# Mutating a minibinder against a Nucleocytoviricota nuclease

The target is a nuclease from Nucleocytoviricota sp., possibly one domain of it.

Target sequence: MNFDWSSVDNKFPIFTMEGEHLVGKCVDVYDGDTVKIVMPIVLDGKLTNKLFRWNCRINRVDTPEIRTKNKKEKDYAKVVRNALREKVLNKLVFVKCLDFDKYGRLLTELYINDDYNYENIDCDNCNDKLLNIGNWLVNNKYAKEYFGGTKLKWFIDE

Starting binder: MSELRDEDAEALVELIQSGNEKGIELFEALIEEWRKAISGDKDAAKRIKKLIKEIGELAEEYAEKKKKK

Computed backbone of the complex, before any changes:
């Protein structure tokens, strides 16, 4: 292997998975919007045979925080996490890869093959569509839509 | 079978890591159908369900071989 180091500078592309569409196994659910997924990467236009565990965030949603001093929020966060675990943990998930966030997590949209499409209200033709997990979280009041900035409070009376 | 069991997903991961040709073929087919689905192919979800059934059958075969060892 013989690289030409003299031709590289700070304009060289940053590695990204943005635009990749992959399938992986969800192996951990930390909270309602943060999971770990085992999946390959794409090198030279081809899927690798080697799998990697990725720290992933579900894009455009905010869920209650597990690590909060607010008791009501913490308790609800555990409810949300358990609901997400029932949907995705140890299952194959369909992954739309975005870029990495400032914390090093892979931003994703997640979809599952779910026979019960009762919670997908964005489905114009609800037969034979994959369930978008982010939409499912919002529709069930497990998450709020999130586009960056200051997170909304989960419990106003506190 | 329209939904993959946890054991079936685990078996597929093991088959891919071990280089099993059928496991890799099914996994690549599943990714191809996912790419079609997100691009608007309305029939891709049906083909995904068929692939999930095939994966389940392979996983059952794999689990039986493990028991005999």
């Amino acid at each position: 292997m013989n690289f030409d180091w003299s031709s590289v500078d700070n304009k060289f592309p940053i590695f990204t998975m943005e635009g990749e569409h992959l399938v992986g196994k969800c192996v951990d659910v930390y909270d309602g919007d943060t999971v770990k997924i085992v999946m390959p990467i794409v090198l030279d236009g081809k899927l690798t045979n080697k799998l990697f565990r990725w720290n992933c965030r579900i894009n455009r949603v905010d869920t209650p925080e597990i690590r909060t001093k607010n008791k009501k929020e913490k308790d609800y966060a555990k409810v949300v996490r358990n609901a997400l675990r029932e949907k995705v943990l140890n299952k194959l998930v369909f992954v739309k890869c975005l870029d990495f966030d400032k914390y090093g997590r892979l931003l994703t949209e997640l979809y599952i093959n779910d026979d019960y499409n009762y919670e997908n209200i964005d489905c114009d033709n609800c037969n034979d569509k994959l369930l978008n997990i982010g939409n499912w979280l919002v529709n069930n009041k497990y998450a709020k839509e999130y586009f960056g900035g200051t997170k909304l409070k989960w419990f106003i009376d506190e | 079978m329209s939904e993959l069991r946890d054991e079936d997903a685990e078996a597929l991961v093991e088959l891919i890591q071990s280089g099993n040709e059928k496991g890799i073929e099914l996994f690549e087919a599943l990714i191809e159908e996912w790419r079609k689905a997100i691009s608007g192919d309305k029939d891709a979800a049906k083909r995904i369900k068929k692939l999930i059934k095939e994966i389940g059958e392979l996983a059952e075969e794999y689990a039986e071989k493990k028991k005999k060892k």

None of these binders has been made or tested; all structures and binding effects are computed predictions.

## Step 1: F to D at position 27, L to F at position 30, K to L at position 49

Problem: On binder helix 2, F27 contacts target V23 and P40, and L30 contacts V23 and F94. On helix 3, K49 forms a salt bridge with target D128. Is the predicted effect on binding a gain, a loss or neutral?

Solution: A large loss, with no reliable docking. Putting charge against a hydrophobic patch may hurt, but the mutations cannot be separated. The starting binder remains the current lead.

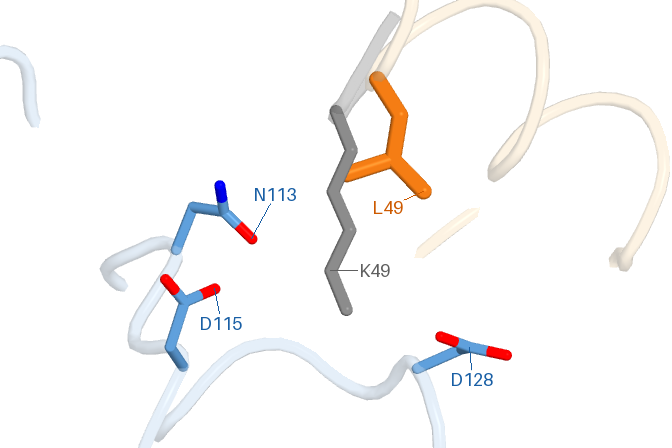
K to L at position 49, overlaid on the earlier pose near target N113, D115 and D128, with the old side chain gray, the new orange and target residues blue. Each close-up shows one of several predicted models, with close polar atoms joined by dashes; the text goes by what most predictions agree on, which may be fewer bonds.

## Step 2: K to R at position 49

Problem: Binder K49 pairs with target D128. Is predicted binding better with arginine, or not?

Solution: Better, yes, and this becomes the current lead. Arginine keeps the positive charge and the same salt bridge, so the contacts alone do not explain the gain.

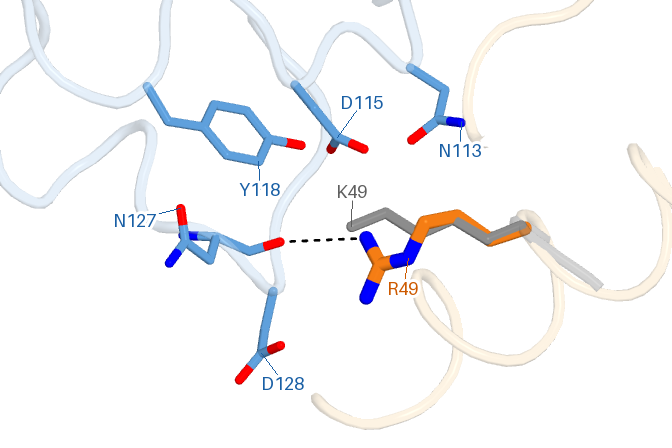
K to R at position 49, near target N113, D115 and D128.

## Step 3: G to H at position 56

Problem: Binder G56, on helix 3, has no lasting target contact. What affinity change is expected?

Solution: None to speak of. Histidine makes no lasting contact either, and glycine stays.

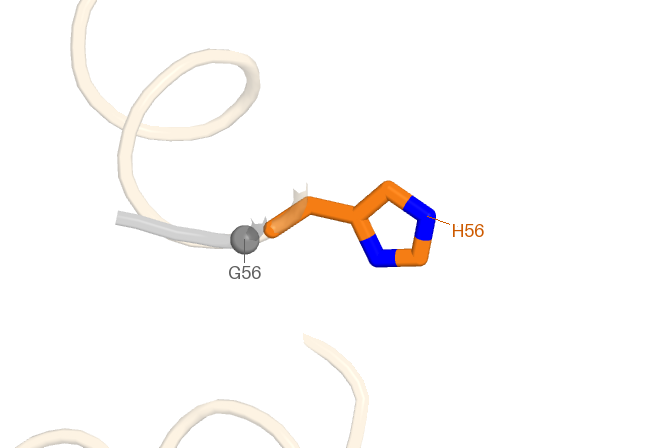
G to H at position 56, with no target residue close enough to draw.

## Step 4: L to I at position 12

Problem: Binder L12, on helix 1, grazes target L92. Is the mutation predicted to be beneficial, detrimental or neutral?

Solution: Detrimental, so leucine stays. Isoleucine sits more firmly against L92, but other contacts rearrange, and binder R35 loses its hydrogen bond to the target H21 backbone. Branching near the backbone may suit this helical site poorly.

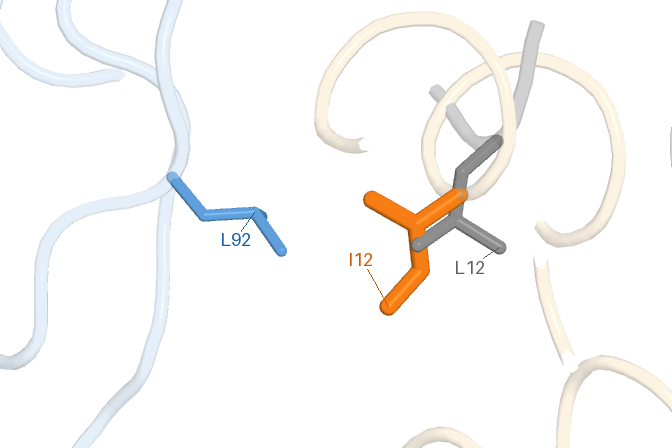
L to I at position 12, beside target L92.

## Step 5: I to F at position 48

Problem: Binder I48, on helix 3, rests against target F94. Label the predicted effect: gain, loss or neutral.

Solution: A large loss, with no dependable binding arrangement. The ring is probably too bulky for this space, and isoleucine stays.

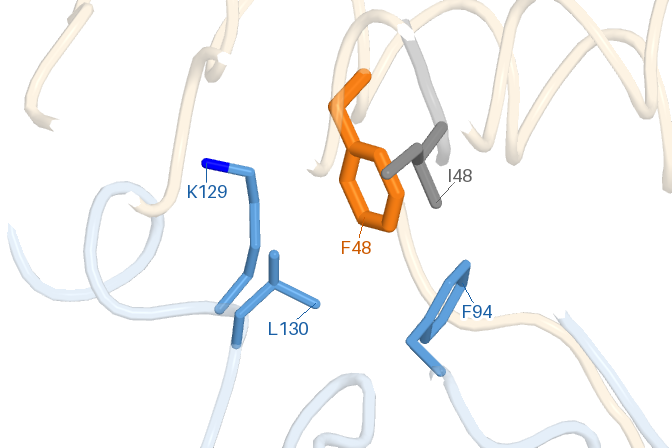
I to F at position 48, near target F94, K129 and L130.

## Step 6: L to Q at position 12

Problem: Binder L12 lies at the edge of target L92. Is modelled binding better with glutamine, or not?

Solution: It is far worse, and leucine stays. Glutamine contacts L92, but the binder shifts, losing the hydrogen bond from its W34 to the target L22 backbone. With step 4, this suggests that both leucine's shape and its hydrophobicity matter.

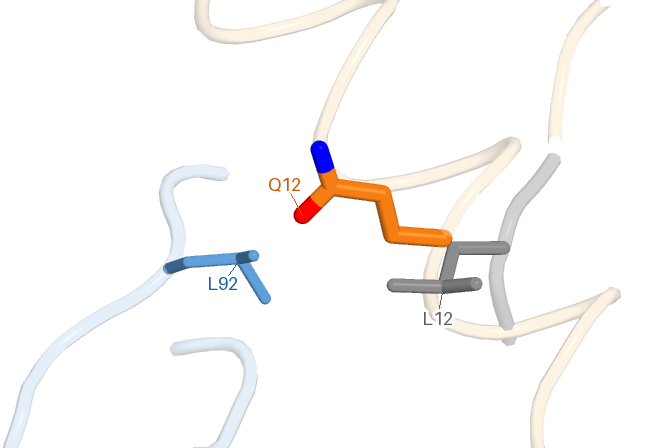
L to Q at position 12, beside target L92.

## Step 7: E to W at position 3, R to S at position 35, K to R at position 42

Problem: Binder E3, on helix 1, lies near the like-charged target D114. R35, on helix 2, hydrogen-bonds to the target H21 backbone, and loop residue K42 brushes target D128. What affinity change is expected?

Solution: A large decrease, so none is kept. W3 meets N113, S35 hydrogen-bonds to H21, and R42 has no stable partner. Binder W34 loses its V23 contact and its hydrogen bond to the V95 backbone, which may outweigh the relieved repulsion.

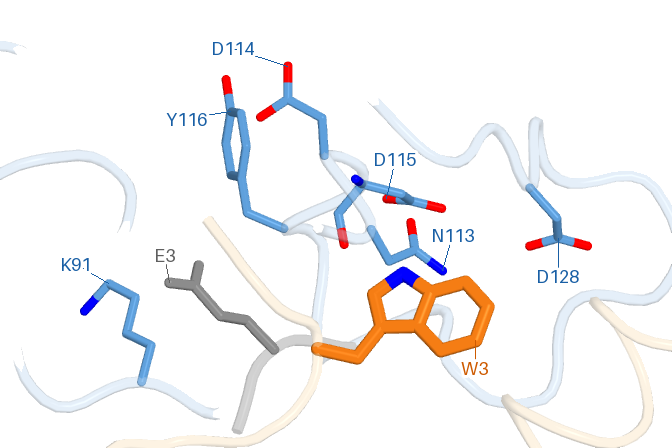
E to W at position 3, near target N113, D114 and D115.

## Step 8: I to L at position 16, F to Y at position 27, W to F at position 34

Problem: Binder I16, on helix 1, touches target L51, and F27 touches V23 and P40. W34, on helix 2, lies against target H21 to V23, F94 to K96, Y111 and L130, hydrogen-bonding to the L22 and V95 backbones. Is the set predicted to be beneficial, detrimental or neutral?

Solution: Beneficial, and all three enter the current lead. The binder shifts: L16 adds P40, while Y27 adds L47 and a hydrogen bond to the V23 backbone. F34 gives up L22, V23 and both hydrogen bonds but keeps the rest. Broader hydrophobic packing and the tyrosine hydroxyl may compensate, though no single mutation can be credited.

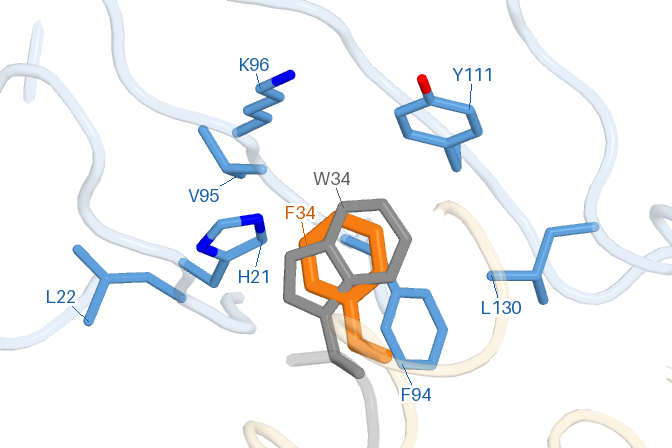
W to F at position 34, among target H21, F94, Y111 and L130.

## Step 9: D to E at position 6, K to E at position 50, I to L at position 52

Problem: Binder D6, on helix 1, touches target N90 and forms a salt bridge with K91. On helix 3, K50 has no regular partner and I52 meets target L92. Is the prediction gain, loss or neutral?

Solution: Neutral, and none is kept. E6 touches K91 without the salt bridge, E50 remains free, and L52 only skims L92. These contacts seem to tolerate loosening.

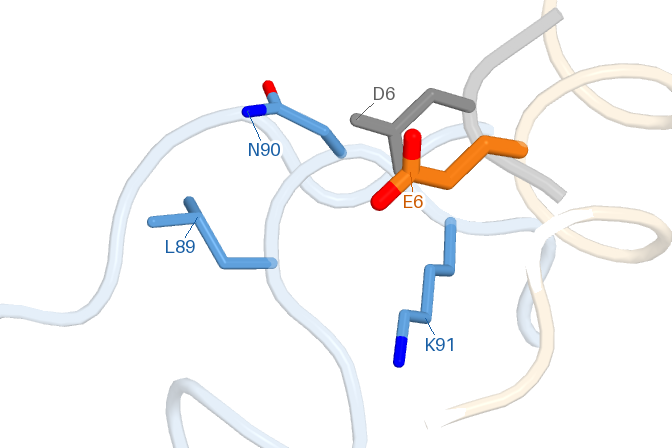
D to E at position 6, near target L89, N90 and K91.

## Step 10: I to L at position 38

Problem: Binder I38, on helix 2, leans on target Y111. Is predicted binding better, or not?

Solution: Not better; about unchanged. Leucine supplies a similar hydrophobic contact with Y111, and isoleucine stays.

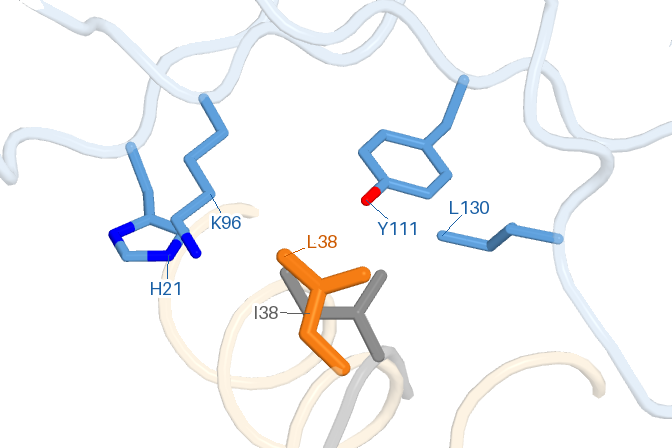
I to L at position 38, near target K96 and Y111.

## Step 11: D to W at position 8, R to L at position 35, R to H at position 49

Problem: Binder D8, on helix 1, contacts target L92, and R35 contacts H21. R49 now only grazes target N113. What affinity change is expected?

Solution: A decrease, so the current lead stands. W8 just reaches D115, L35 keeps H21, and H49 meets Y118. Binder L12 and L16 lose V23 and P40 respectively, suggesting that helix 1 sits less snugly.

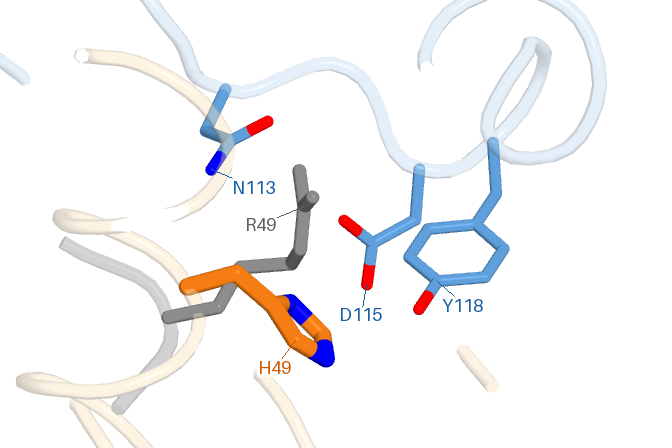
R to H at position 49, near target N113, D115 and Y118.

## Step 12: I to L at position 31, I to L at position 38, G to H at position 56

Problem: Binder I31, on helix 2, touches target H21 and L22; I38 touches Y111, and G56 has no steady partner. Choose a predicted label: beneficial, detrimental or neutral.

Solution: Neutral, and none is kept. L31 trades H21 for V23 and L47, L38 adds K96, and H56 stays free. The swaps seem to provide equivalent packing.

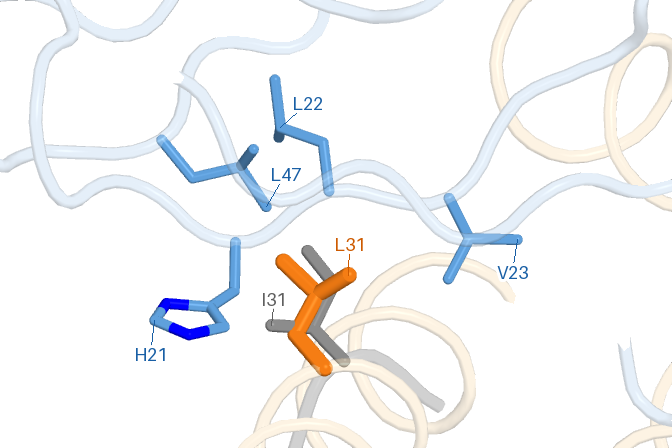
I to L at position 31, near target H21, L22, V23 and L47.

## Step 13: L to F at position 30, A to E at position 45, R to Y at position 49

Problem: Binder L30 contacts target V23 and F94. A45, on helix 3, touches target K129, and R49 brushes N113. Is the modelled result a gain, a loss or neutral?

Solution: A large loss, and none is kept. F30 retains both partners, E45 adds D128, and Y49 meets Y116 and D128, while binder A37 loses target L130. Placing glutamate beside D128 while removing arginine may cause repulsion. F30, also present in step 1, is another suspect.

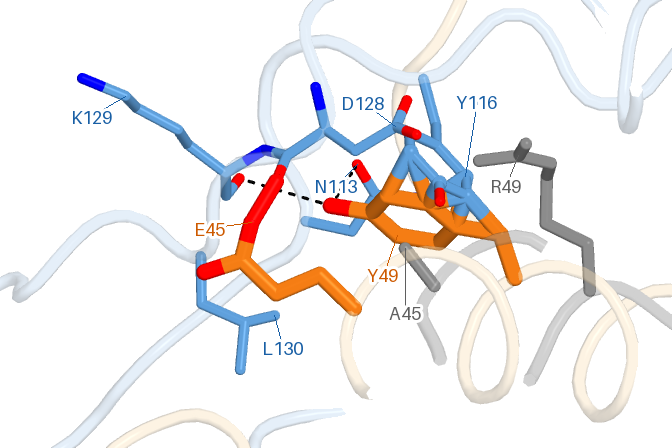
R to Y at position 49 and A to E at position 45, near target Y116, D128 and K129.

## Step 14: I to L at position 31

Problem: Binder I31 rests on target H21 and L22. Is predicted binding better with this mutation alone, or not?

Solution: Not better; much the same. Leucine covers L22 and V23 instead, apparently an even trade, and isoleucine stays.

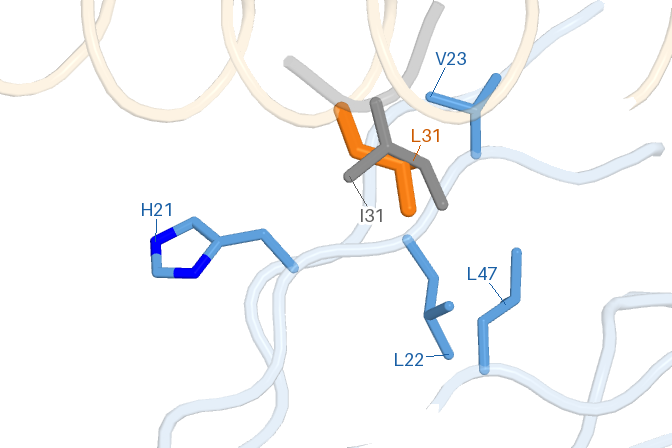
I to L at position 31, beside target H21, L22 and V23.

## Step 15: G to H at position 56

Problem: Binder G56 still lacks a target partner in the current lead. What affinity change is expected?

Solution: Essentially none. Histidine again finds no steady contact and is not kept.

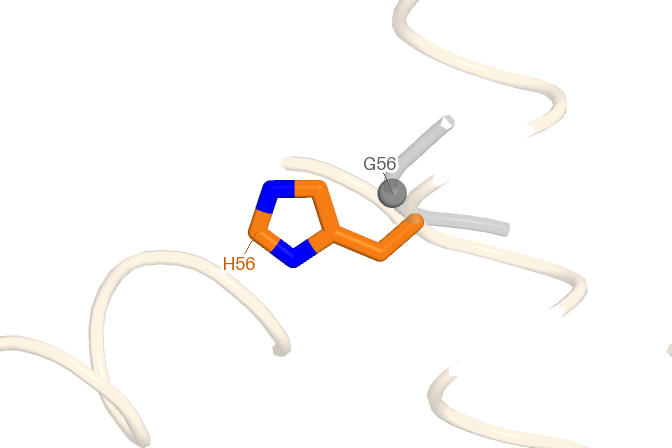
G to H at position 56, with no target residue in drawing range.

## Step 16: Q to D at position 17

Problem: Binder Q17, on helix 1, lies against target L51. Is the prediction beneficial, detrimental or neutral?

Solution: Neutral, and glutamine stays. The shorter aspartate hardly reaches L51, suggesting that this contact contributes little.

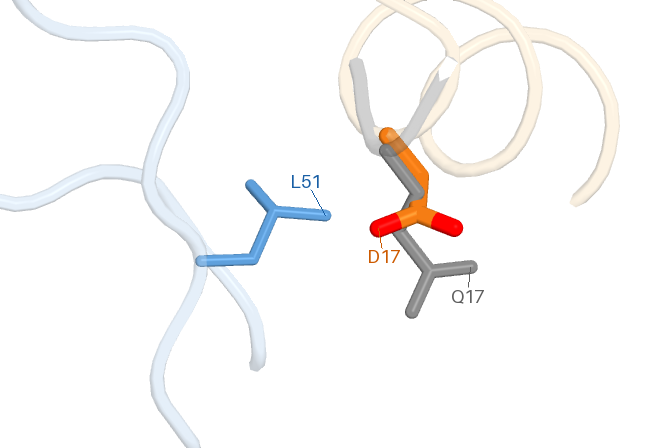
Q to D at position 17, beside target L51.

## Step 17: D to E at position 6

Problem: Binder D6 touches target N90 and pairs with K91. Label the predicted effect of this mutation alone: gain, loss or neutral.

Solution: Neutral, and aspartate stays. Glutamate keeps N90 but drops the salt bridge, which again appears dispensable.

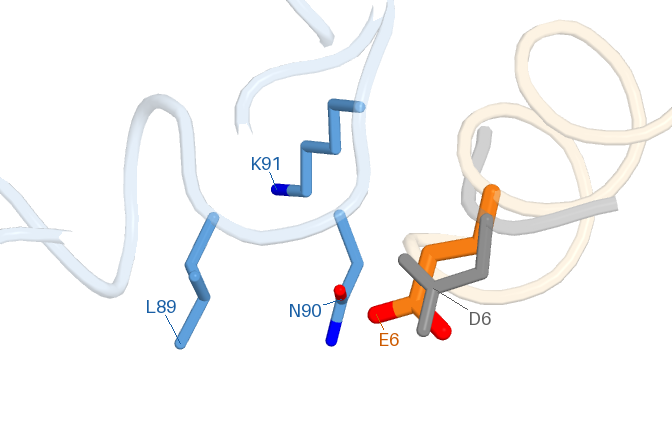
D to E at position 6, beside target N90 and K91.

## Step 18: L to I at position 16, F to I at position 34, R to K at position 49

Problem: Binder L16 touches target P40 and L51; F34 touches H21, F94 to K96, Y111 and L130; R49 skims N113. Is predicted binding better, or not?

Solution: It is worse, and none is kept. I16 trades P40 for N49, K49 meets N113 and Y116, and I34 reaches only V23 and F94. Binder L30 also loses F94. Isoleucine probably underfills the site at 34, although the other two mutations may contribute.

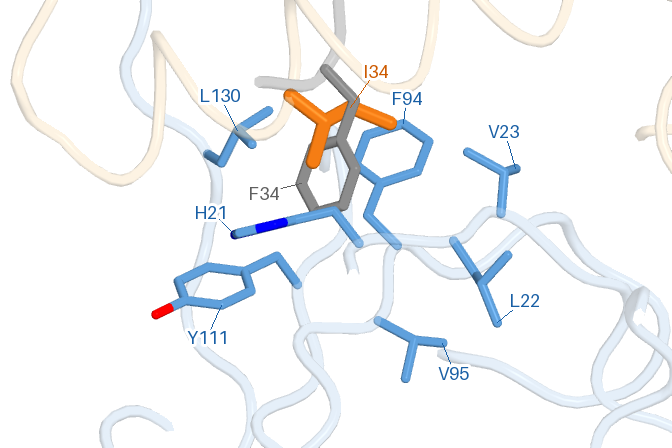
F to I at position 34, among target H21, V23, F94 and Y111.

## What this target wants from a binder

The best design comes from step 8 and is predicted to bind far better than the start. It carries K to R at position 49, I to L at position 16, F to Y at position 27 and W to F at position 34.

Final binder: MSELRDEDAEALVELLQSGNEKGIELYEALIEEFRKAISGDKDAAKRIRKLIKEIGELAEEYAEKKKKK

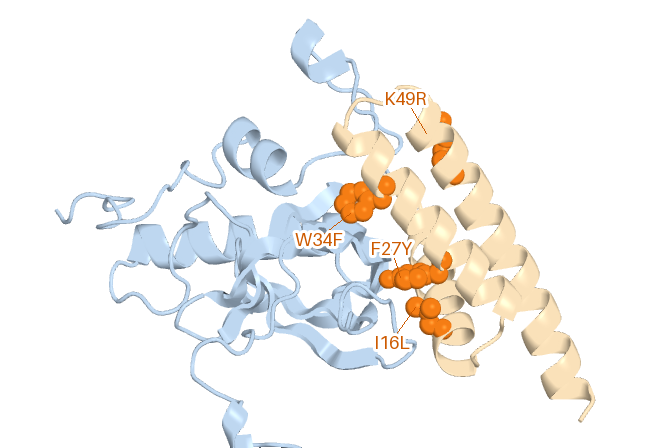
The final complex, with the target pale blue, the binder pale orange and the changed side chains as orange spheres.

The predictions favor hydrophobic packing across the target's strands. Binder helix 2 supplies an aromatic ring at 34 against target F94, Y111 and L130, leucine at 30 against V23 and F94, and tyrosine at 27 bonding to the V23 backbone. Around these, they favor leucine at binder position 12 near target L92, and isoleucine at 48 against F94. Leucine at 16 covers target P40 and L51, though it improves the prediction only alongside the mutations at 27 and 34. Arginine beats lysine at 49, although its salt bridge is absent from the final model.

Binder positions 31 and 38 accept leucine or isoleucine, and the mutations tried at 6, 17 and 56 matter little. The predictions argue against phenylalanine at 48 and isoleucine or glutamine at 12. On weaker evidence from combined mutations, they also discourage a negative charge at 27 or 45, added bulk at 30 and loss of the ring at 34.